Designing an antibody Fv against the PH domain of human pleckstrin homology domain-containing family N member 1

Target sequence: VVHYAKVQLRFQHSQDVSDCYLELFPAHLYFQAHGSEGLTFQGLLPLTELSVCPLEGSREHAFQITGPLPAPLLVLCPSRAELDRWLYHLEKQTALL

Starting antibody: VH: QVQLQESGPGLVKPSETLSLTCTVSGFSVTNIILHWVRQAPGKGLEWLGVIDRRGDTYYNTPFTSRLTISVDTSKNQFSLKLSSVTAADTAVYYCAREILNYFLHWGQGTLVTVSS VL: EIVLTQSPDFQSVTPKEKVTITCRASQSVGLNLHWYQQKPDQSPKLLIKHATRLNSGIPSRFSGSGSGTDFTLTINSLEAEDAATYYCQQSQSSPWTFGQGTKLEIK

Co-folded model of the target and the binder:
Amino acid sequence: VVHYAKVQLRFQHSQDVSDCYLELFPAHLYFQAHGSEGLTFQGLLPLTELSVCPLEGSREHAFQITGPLPAPLLVLCPSRAELDRWLYHLEKQTALL
Amino acid sequence: QVQLQESGPGLVKPSETLSLTCTVSGFSVTNIILHWVRQAPGKGLEWLGVIDRRGDTYYNTPFTSRLTISVDTSKNQFSLKLSSVTAADTAVYYCAREILNYFLHWGQGTLVTVSS
Amino acid sequence: EIVLTQSPDFQSVTPKEKVTITCRASQSVGLNLHWYQQKPDQSPKLLIKHATRLNSGIPSRFSGSGSGTDFTLTINSLEAEDAATYYCQQSQSSPWTFGQGTKLEIK
């Protein structure tokens, strides 16, 4: 694995926030999140099919992922440093493809 | 790393078609989102259009009737064709690779002069 | 189309002084605002990405700030090699657009 960190995930239309590890592989991004009532969501997302954008605003350290997903996915990082690491690693892996 | 290099004729006559290639070294064009940007002498940068990884193109409004951006995967090249050129199309033309919505890699640029 | 307006168009600056260049967008671009440096007869070079993130290899005297419609590029202690034209560029919506540029010269 190239990078992984504990993050919070939230789909744009939901108030459900899930703690999970987000894992970056050389060509894929992987996560497994558990919602309320035992619902599970996982994704193995090819980097070439993703769009990634940091979110506007100073209150959260977050980026948004769009691609082969039912809705845009917000990734909430615990710090600005972790957000910067994610954007750095995503840029580097995408550039290598 | 990825290298981008523009090539084509330096001189094109008015009313003819300007044709350029962007040759990619180091990676397959199938993984590259490629933009074309131009700059008239002494002027600013002007975005022309993009071809995404799926081969879909999007052009700046003034160029929609004249501009074609394409990819040839067998030659590992992108192409730009601009028809019906005038002196206003004289510029340095760049190809640029997008990563995360910004232009991380640029070619060296190639000057095209439109003149009789 | 989103118009980016830079200020000033031109500035003559003494070395070691602080330089501030602004970029204003006609509608919100969020954080999708980037800054490039271009020296004569060269390709643009990425300085700042997503409004505030310094690109790898760029000296720490460069910084960016802002979000939405108002953005600033700052050079904290100008060096002679910083004489160049600076462009902001938005990628929030098609067509992507550049500011008109700000030329910096050394006094």

Each chain is numbered sequentially. Antibody residues carry VH or VL, and unprefixed residues belong to the target. All structures and binding effects here are computed, with nothing measured.

The site centres on the target's C-terminal helix, where CDR-H3 lies against E91, T94 and A95. CDR-H1 and CDR-H2 cover T48 and the terminal L96 and L97, while VL reaches P54, E56, R80, L87 and E91. Each round modifies the best design so far, called the reference, and is compared with it.

1. VH Y102, in CDR-H3, rests against E91 and hydrogen-bonds to it. What does VH Y102H, a smaller polar ring, do? Prediction: the variant comes out far behind, with no reliable placement on the target. Histidine can form hydrogen bonds, but it probably cannot reach as far as the tyrosine hydroxyl. The starting design remains the reference.

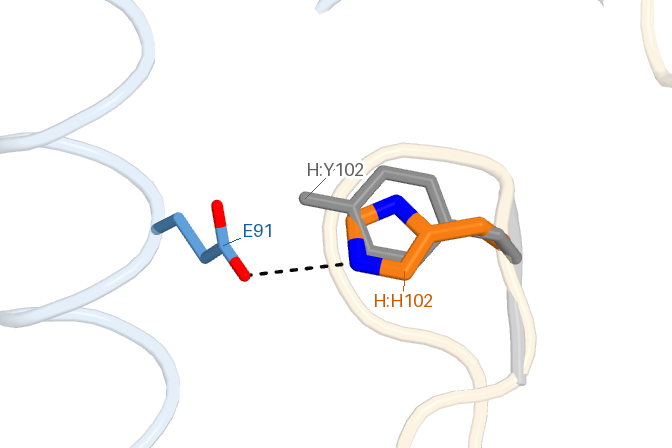
VH Y102H beside E91, with the old side chain gray, the new one orange and target residues blue. Here and below, any dashes link polar atoms that lie close in one sampled model; the discussion ignores those that don't recur across predictions.

2. VH L104 touches E91, and VL L31, in CDR-L1, touches P54 and E56. How do VH L104I and VL L31Y fare together? Prediction: the pair is very damaging and is dropped. No dependable bound structure emerges. Tyrosine may be too bulky beside the target loop, though this round cannot separate the two substitutions.

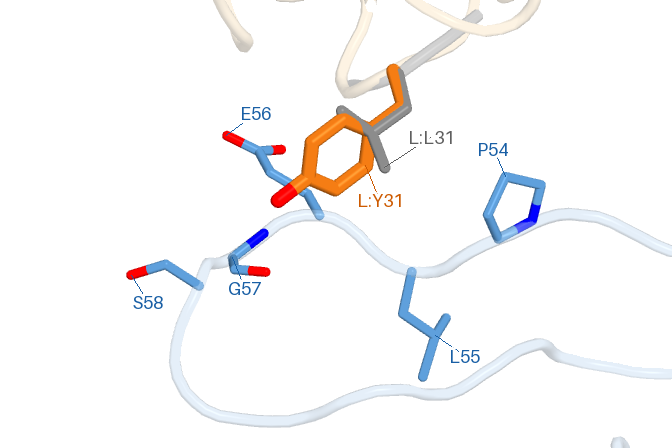
VL L31Y with the target stretch from P54 to S58.

3. VH L100, in CDR-H3, lies against V52 and E91, while VL T52, in CDR-L2, hydrogen-bonds to R80. What follows from VH L100M with VL T52S? Prediction: the modelled interaction gets stronger, and both enter the reference. VH M100 keeps the leucine's contacts and adds L87 and L90. VL S52 has no steady partner, but VL R53 gains a salt bridge to D84. The longer, flexible methionine plausibly fills a hydrophobic patch better, although neither substitution is tested alone.

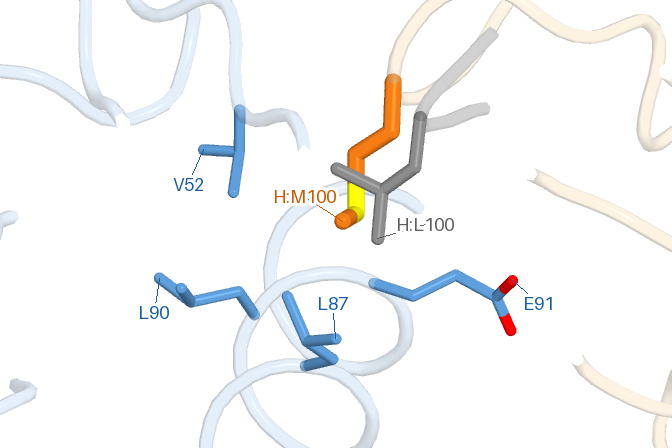
VH L100M among V52, L87, L90 and E91.

4. VH I99, in CDR-H3, covers E91, T94 and A95, and VH Y102 hydrogen-bonds to E91. What happens with VH I99D plus VH Y102H? Prediction: the variant falls far behind the reference and cannot be placed reliably. Aspartate would bring a negative charge near E91, but the histidine was already damaging alone, so the aspartate's share is unknown.

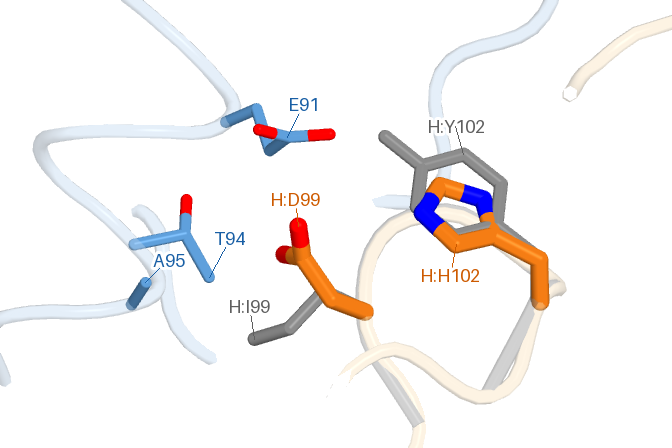
VH I99D and VH Y102H near E91, T94 and A95.

5. In the current reference, VL L31 touches P54, L55 and E56. Does its isomer, through VL L31I, make a difference? Prediction: the modelled interaction gets weaker, so leucine stays. Isoleucine keeps P54 and E56 but loses L55. Elsewhere, hydrogen bonds form to the backbones of L50 and P54, while the one to A95 and the D84 salt bridge disappear. Branching nearer the backbone may fit this loop less well and shift the interface.

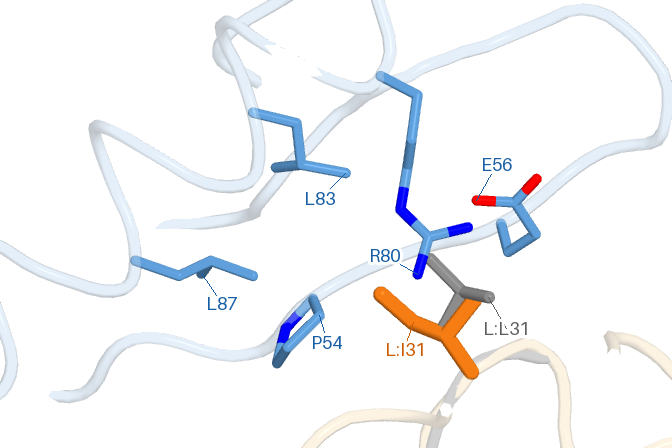
VL L31I with P54, E56, R80, L83 and L87.

6. VH R53, in CDR-H2, leans on T48 and hydrogen-bonds to its backbone. What is the effect of shortening it with VH R53T? Prediction: the variant comes out ahead and becomes the reference. Threonine keeps the hydrogen bond without the packing. VH N31 now lies against T48, and VL S67 gains a hydrogen bond to E56. A compact residue may make the same backbone bond at less cost than a long, mobile arginine.

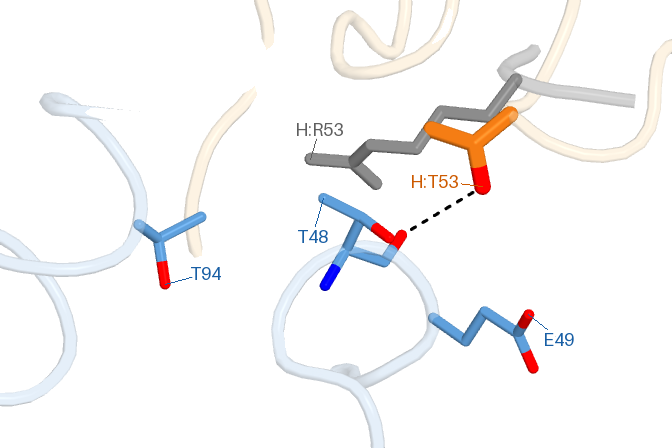
VH R53T near T48, E49 and T94.

7. VH L104, in CDR-H3, sits against E91. How does VH L104I do by itself? Prediction: it is tolerated, scoring about level, and the reference keeps leucine. Isoleucine still touches E91, so either aliphatic shape seems adequate. This points to VL L31Y as the likelier problem in round 2, although the reference has since changed.

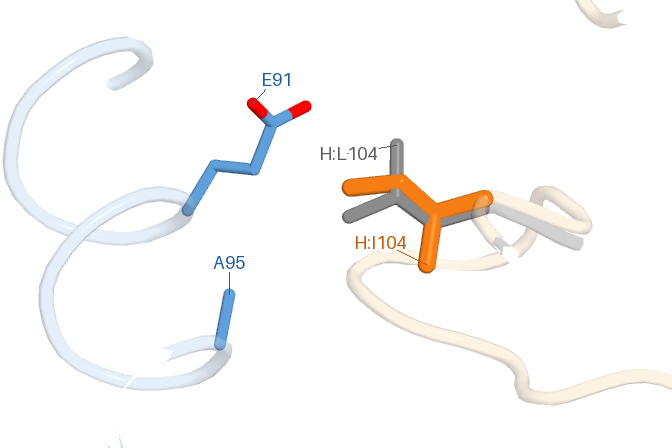
VH L104I beside E91 and A95.

8. VH I33, in CDR-H1, only grazes T48, whereas VH I99 contacts E91, T94 and A95. Where do VH I33L and VH I99T leave the design? Prediction: far behind, without a trustworthy bound structure, and neither is kept. A smaller, more polar residue at VH 99 may cover the helix poorly. That fits round 4, but both rounds include a second substitution.

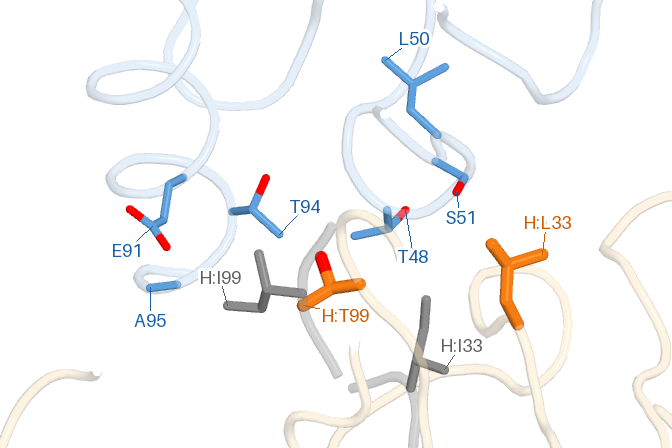
VH I33L and VH I99T with T48, L50, S51, E91, T94 and A95.

9. VL L31 spans P54, L55 and E56, and its neighbour VL N32 hardly reaches C53. What comes of VL L31Y with VL N32L? Prediction: the modelled interaction gets much weaker, and the reference stands. VL L32 settles against C53, while VL Y31 keeps L55 and E56 but loses P54. The hydrogen bond to E56 passes from VL S67 to VL S28. As in round 2, the large ring is a plausible culprit.

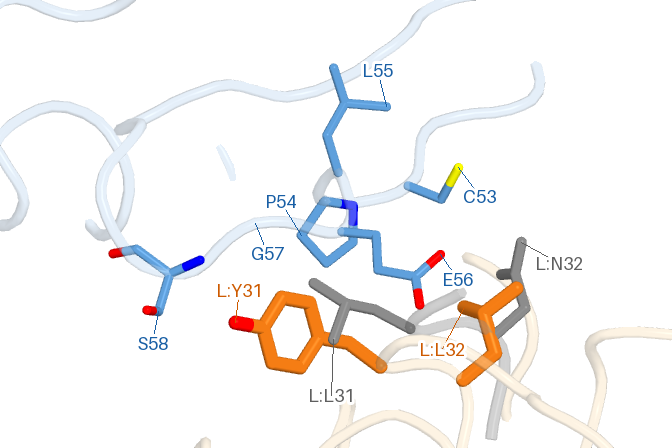
VL L31Y and VL N32L along the target from C53 to S58.

10. The framework residue VL K49 forms a salt bridge with E91, and VL H50, in CDR-L2, touches C53 and P54. How does the interface respond to VL K49S and VL H50P? Prediction: the pair is severely damaging and is discarded. The antibody's position becomes uncertain. Serine cannot balance the charge of E91, and proline may distort the loop, so either could be responsible.

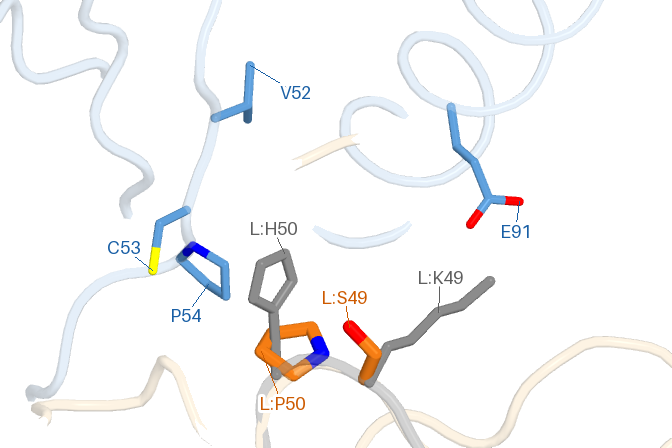
VL K49S and VL H50P near V52, C53, P54 and E91.

11. VL L31 offers a nonpolar surface to P54, L55 and E56. What if VL L31Q puts an amide there? Prediction: the variant trails the reference by a wide margin and has no convincing placement. Glutamine could in principle hydrogen-bond to E56, but this single substitution suggests that leucine's shape and hydrophobicity matter more.

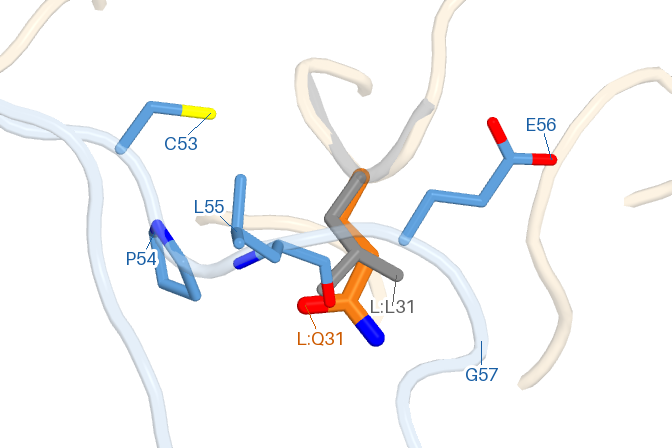
VL L31Q beside the target from C53 to G57.

12. In CDR-H1, VH F27 touches L96 and L97, and VH N31 touches T48 and L97. What does enlarging both, with VH F27W and VH N31F, do? Prediction: the variant comes out behind and is set aside. The new rings touch the same target residues as before, so the contacts do not explain the loss.

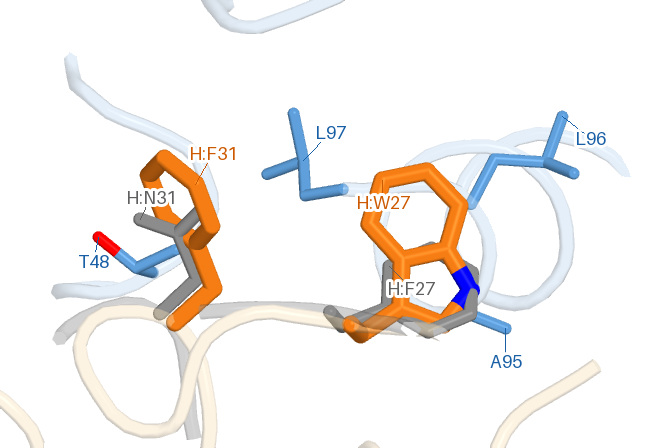
VH F27W and VH N31F with T48, A95, L96 and L97.

13. VH Y102 hydrogen-bonds to E91, and VL L31 lies along P54, L55 and E56. How do VH Y102F and VL L31N compare with the reference? Prediction: they come out far behind, with no dependable binding geometry. Phenylalanine lacks the hydroxyl, and asparagine is polar like the glutamine of round 11, so both may contribute.

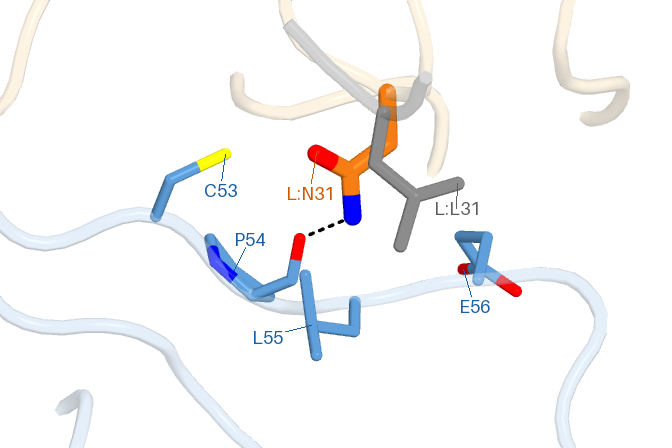
VL L31N near C53, P54, L55 and E56.

14. VL R53, in CDR-L2, rests on L87, one helical turn from where VH Y102 meets E91. What results from VH Y102F with VL R53L? Prediction: the modelled interaction gets far weaker, and neither is adopted. VH F102 still touches E91 but makes no hydrogen bond, and VL L53 only brushes L87. VH L104 also loses E91, and VL L31 loses L55 and E56. The missing hydroxyl fits every replacement of VH Y102, though VL R53L may share the blame.

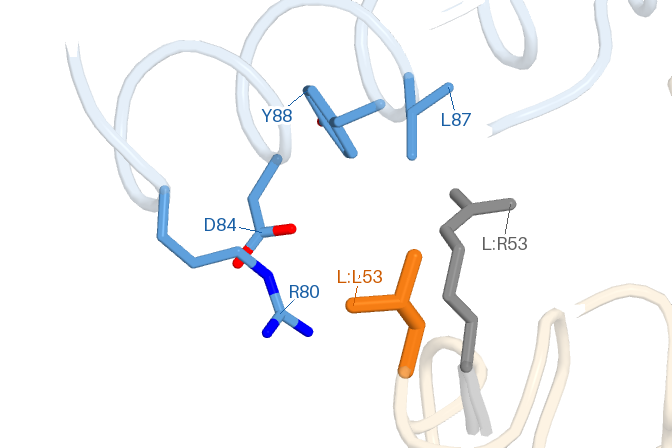
VL R53L with R80, D84, L87 and Y88.

15. VH F27 contacts L96 and L97, while VL N32 only skims C53. What happens with VH F27L and VL N32L? Prediction: the pair is advantageous and joins the reference. VL L32 now lies against C53, VH L27 keeps only L97, and VH T53 loses its hydrogen bond to T48. New hydrophobic contact at C53 may outweigh these losses, though neither substitution is isolated. The result also adds to the suspicion that tyrosine was the problem in round 9.

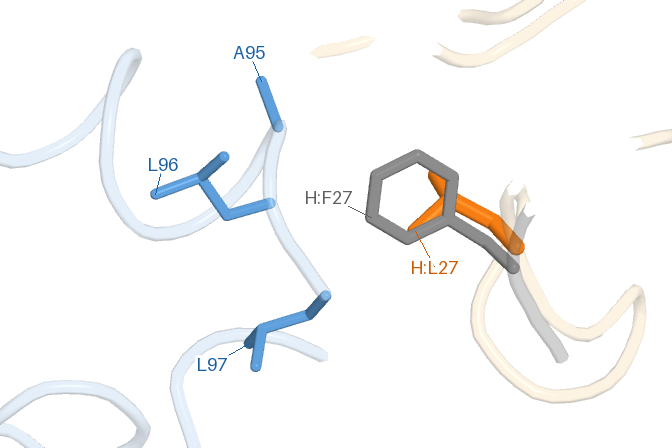
VH F27L beside A95, L96 and L97.

The best design is that of round 15, carrying VH F27L, VH R53T, VH L100M, VL N32L and VL T52S. It comes out far ahead of the start in the prediction, with a confidently modelled interface.

Final antibody: VH: QVQLQESGPGLVKPSETLSLTCTVSGLSVTNIILHWVRQAPGKGLEWLGVIDTRGDTYYNTPFTSRLTISVDTSKNQFSLKLSSVTAADTAVYYCAREIMNYFLHWGQGTLVTVSS VL: EIVLTQSPDFQSVTPKEKVTITCRASQSVGLLLHWYQQKPDQSPKLLIKHASRLNSGIPSRFSGSGSGTDFTLTINSLEAEDAATYYCQQSQSSPWTFGQGTKLEIK

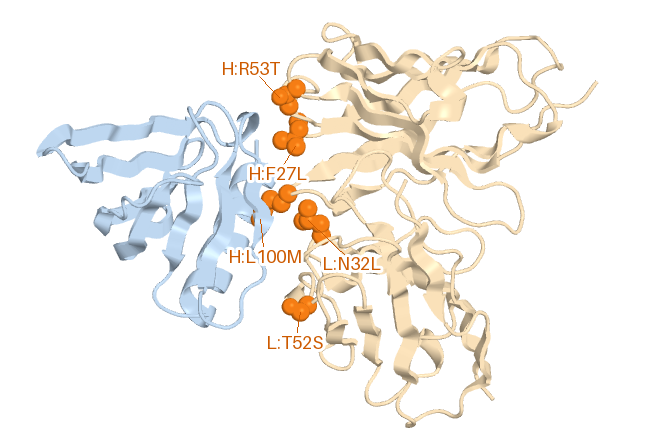
The whole final complex, with the target pale blue, the antibody pale orange and side chains that differ from the start as orange spheres.

The predictions favor a binder built around E91, with a hydrogen-bonding tyrosine at VH 102, a positive lysine at VL 49, and leucine or isoleucine at VH 104. Along the same helix, they favor isoleucine at VH 99 and a long, flexible hydrophobic residue at VH 100 that reaches V52, L87 and L90. The best design also keeps VH R97 bonded to the backbone of T94 and A95, and VL R53 against L87.

From C53 to E56, the predictions favor leucines at VL 31 and VL 32. Near T48 and L97, compact side chains suffice: threonine at VH 53 and leucine at VH 27. They disfavor polar, aromatic or beta-branched replacements for VL L31, and the removal of E91's polar partners. On evidence from paired substitutions only, they also disfavor polar residues at VH 99 and larger rings in CDR-H1.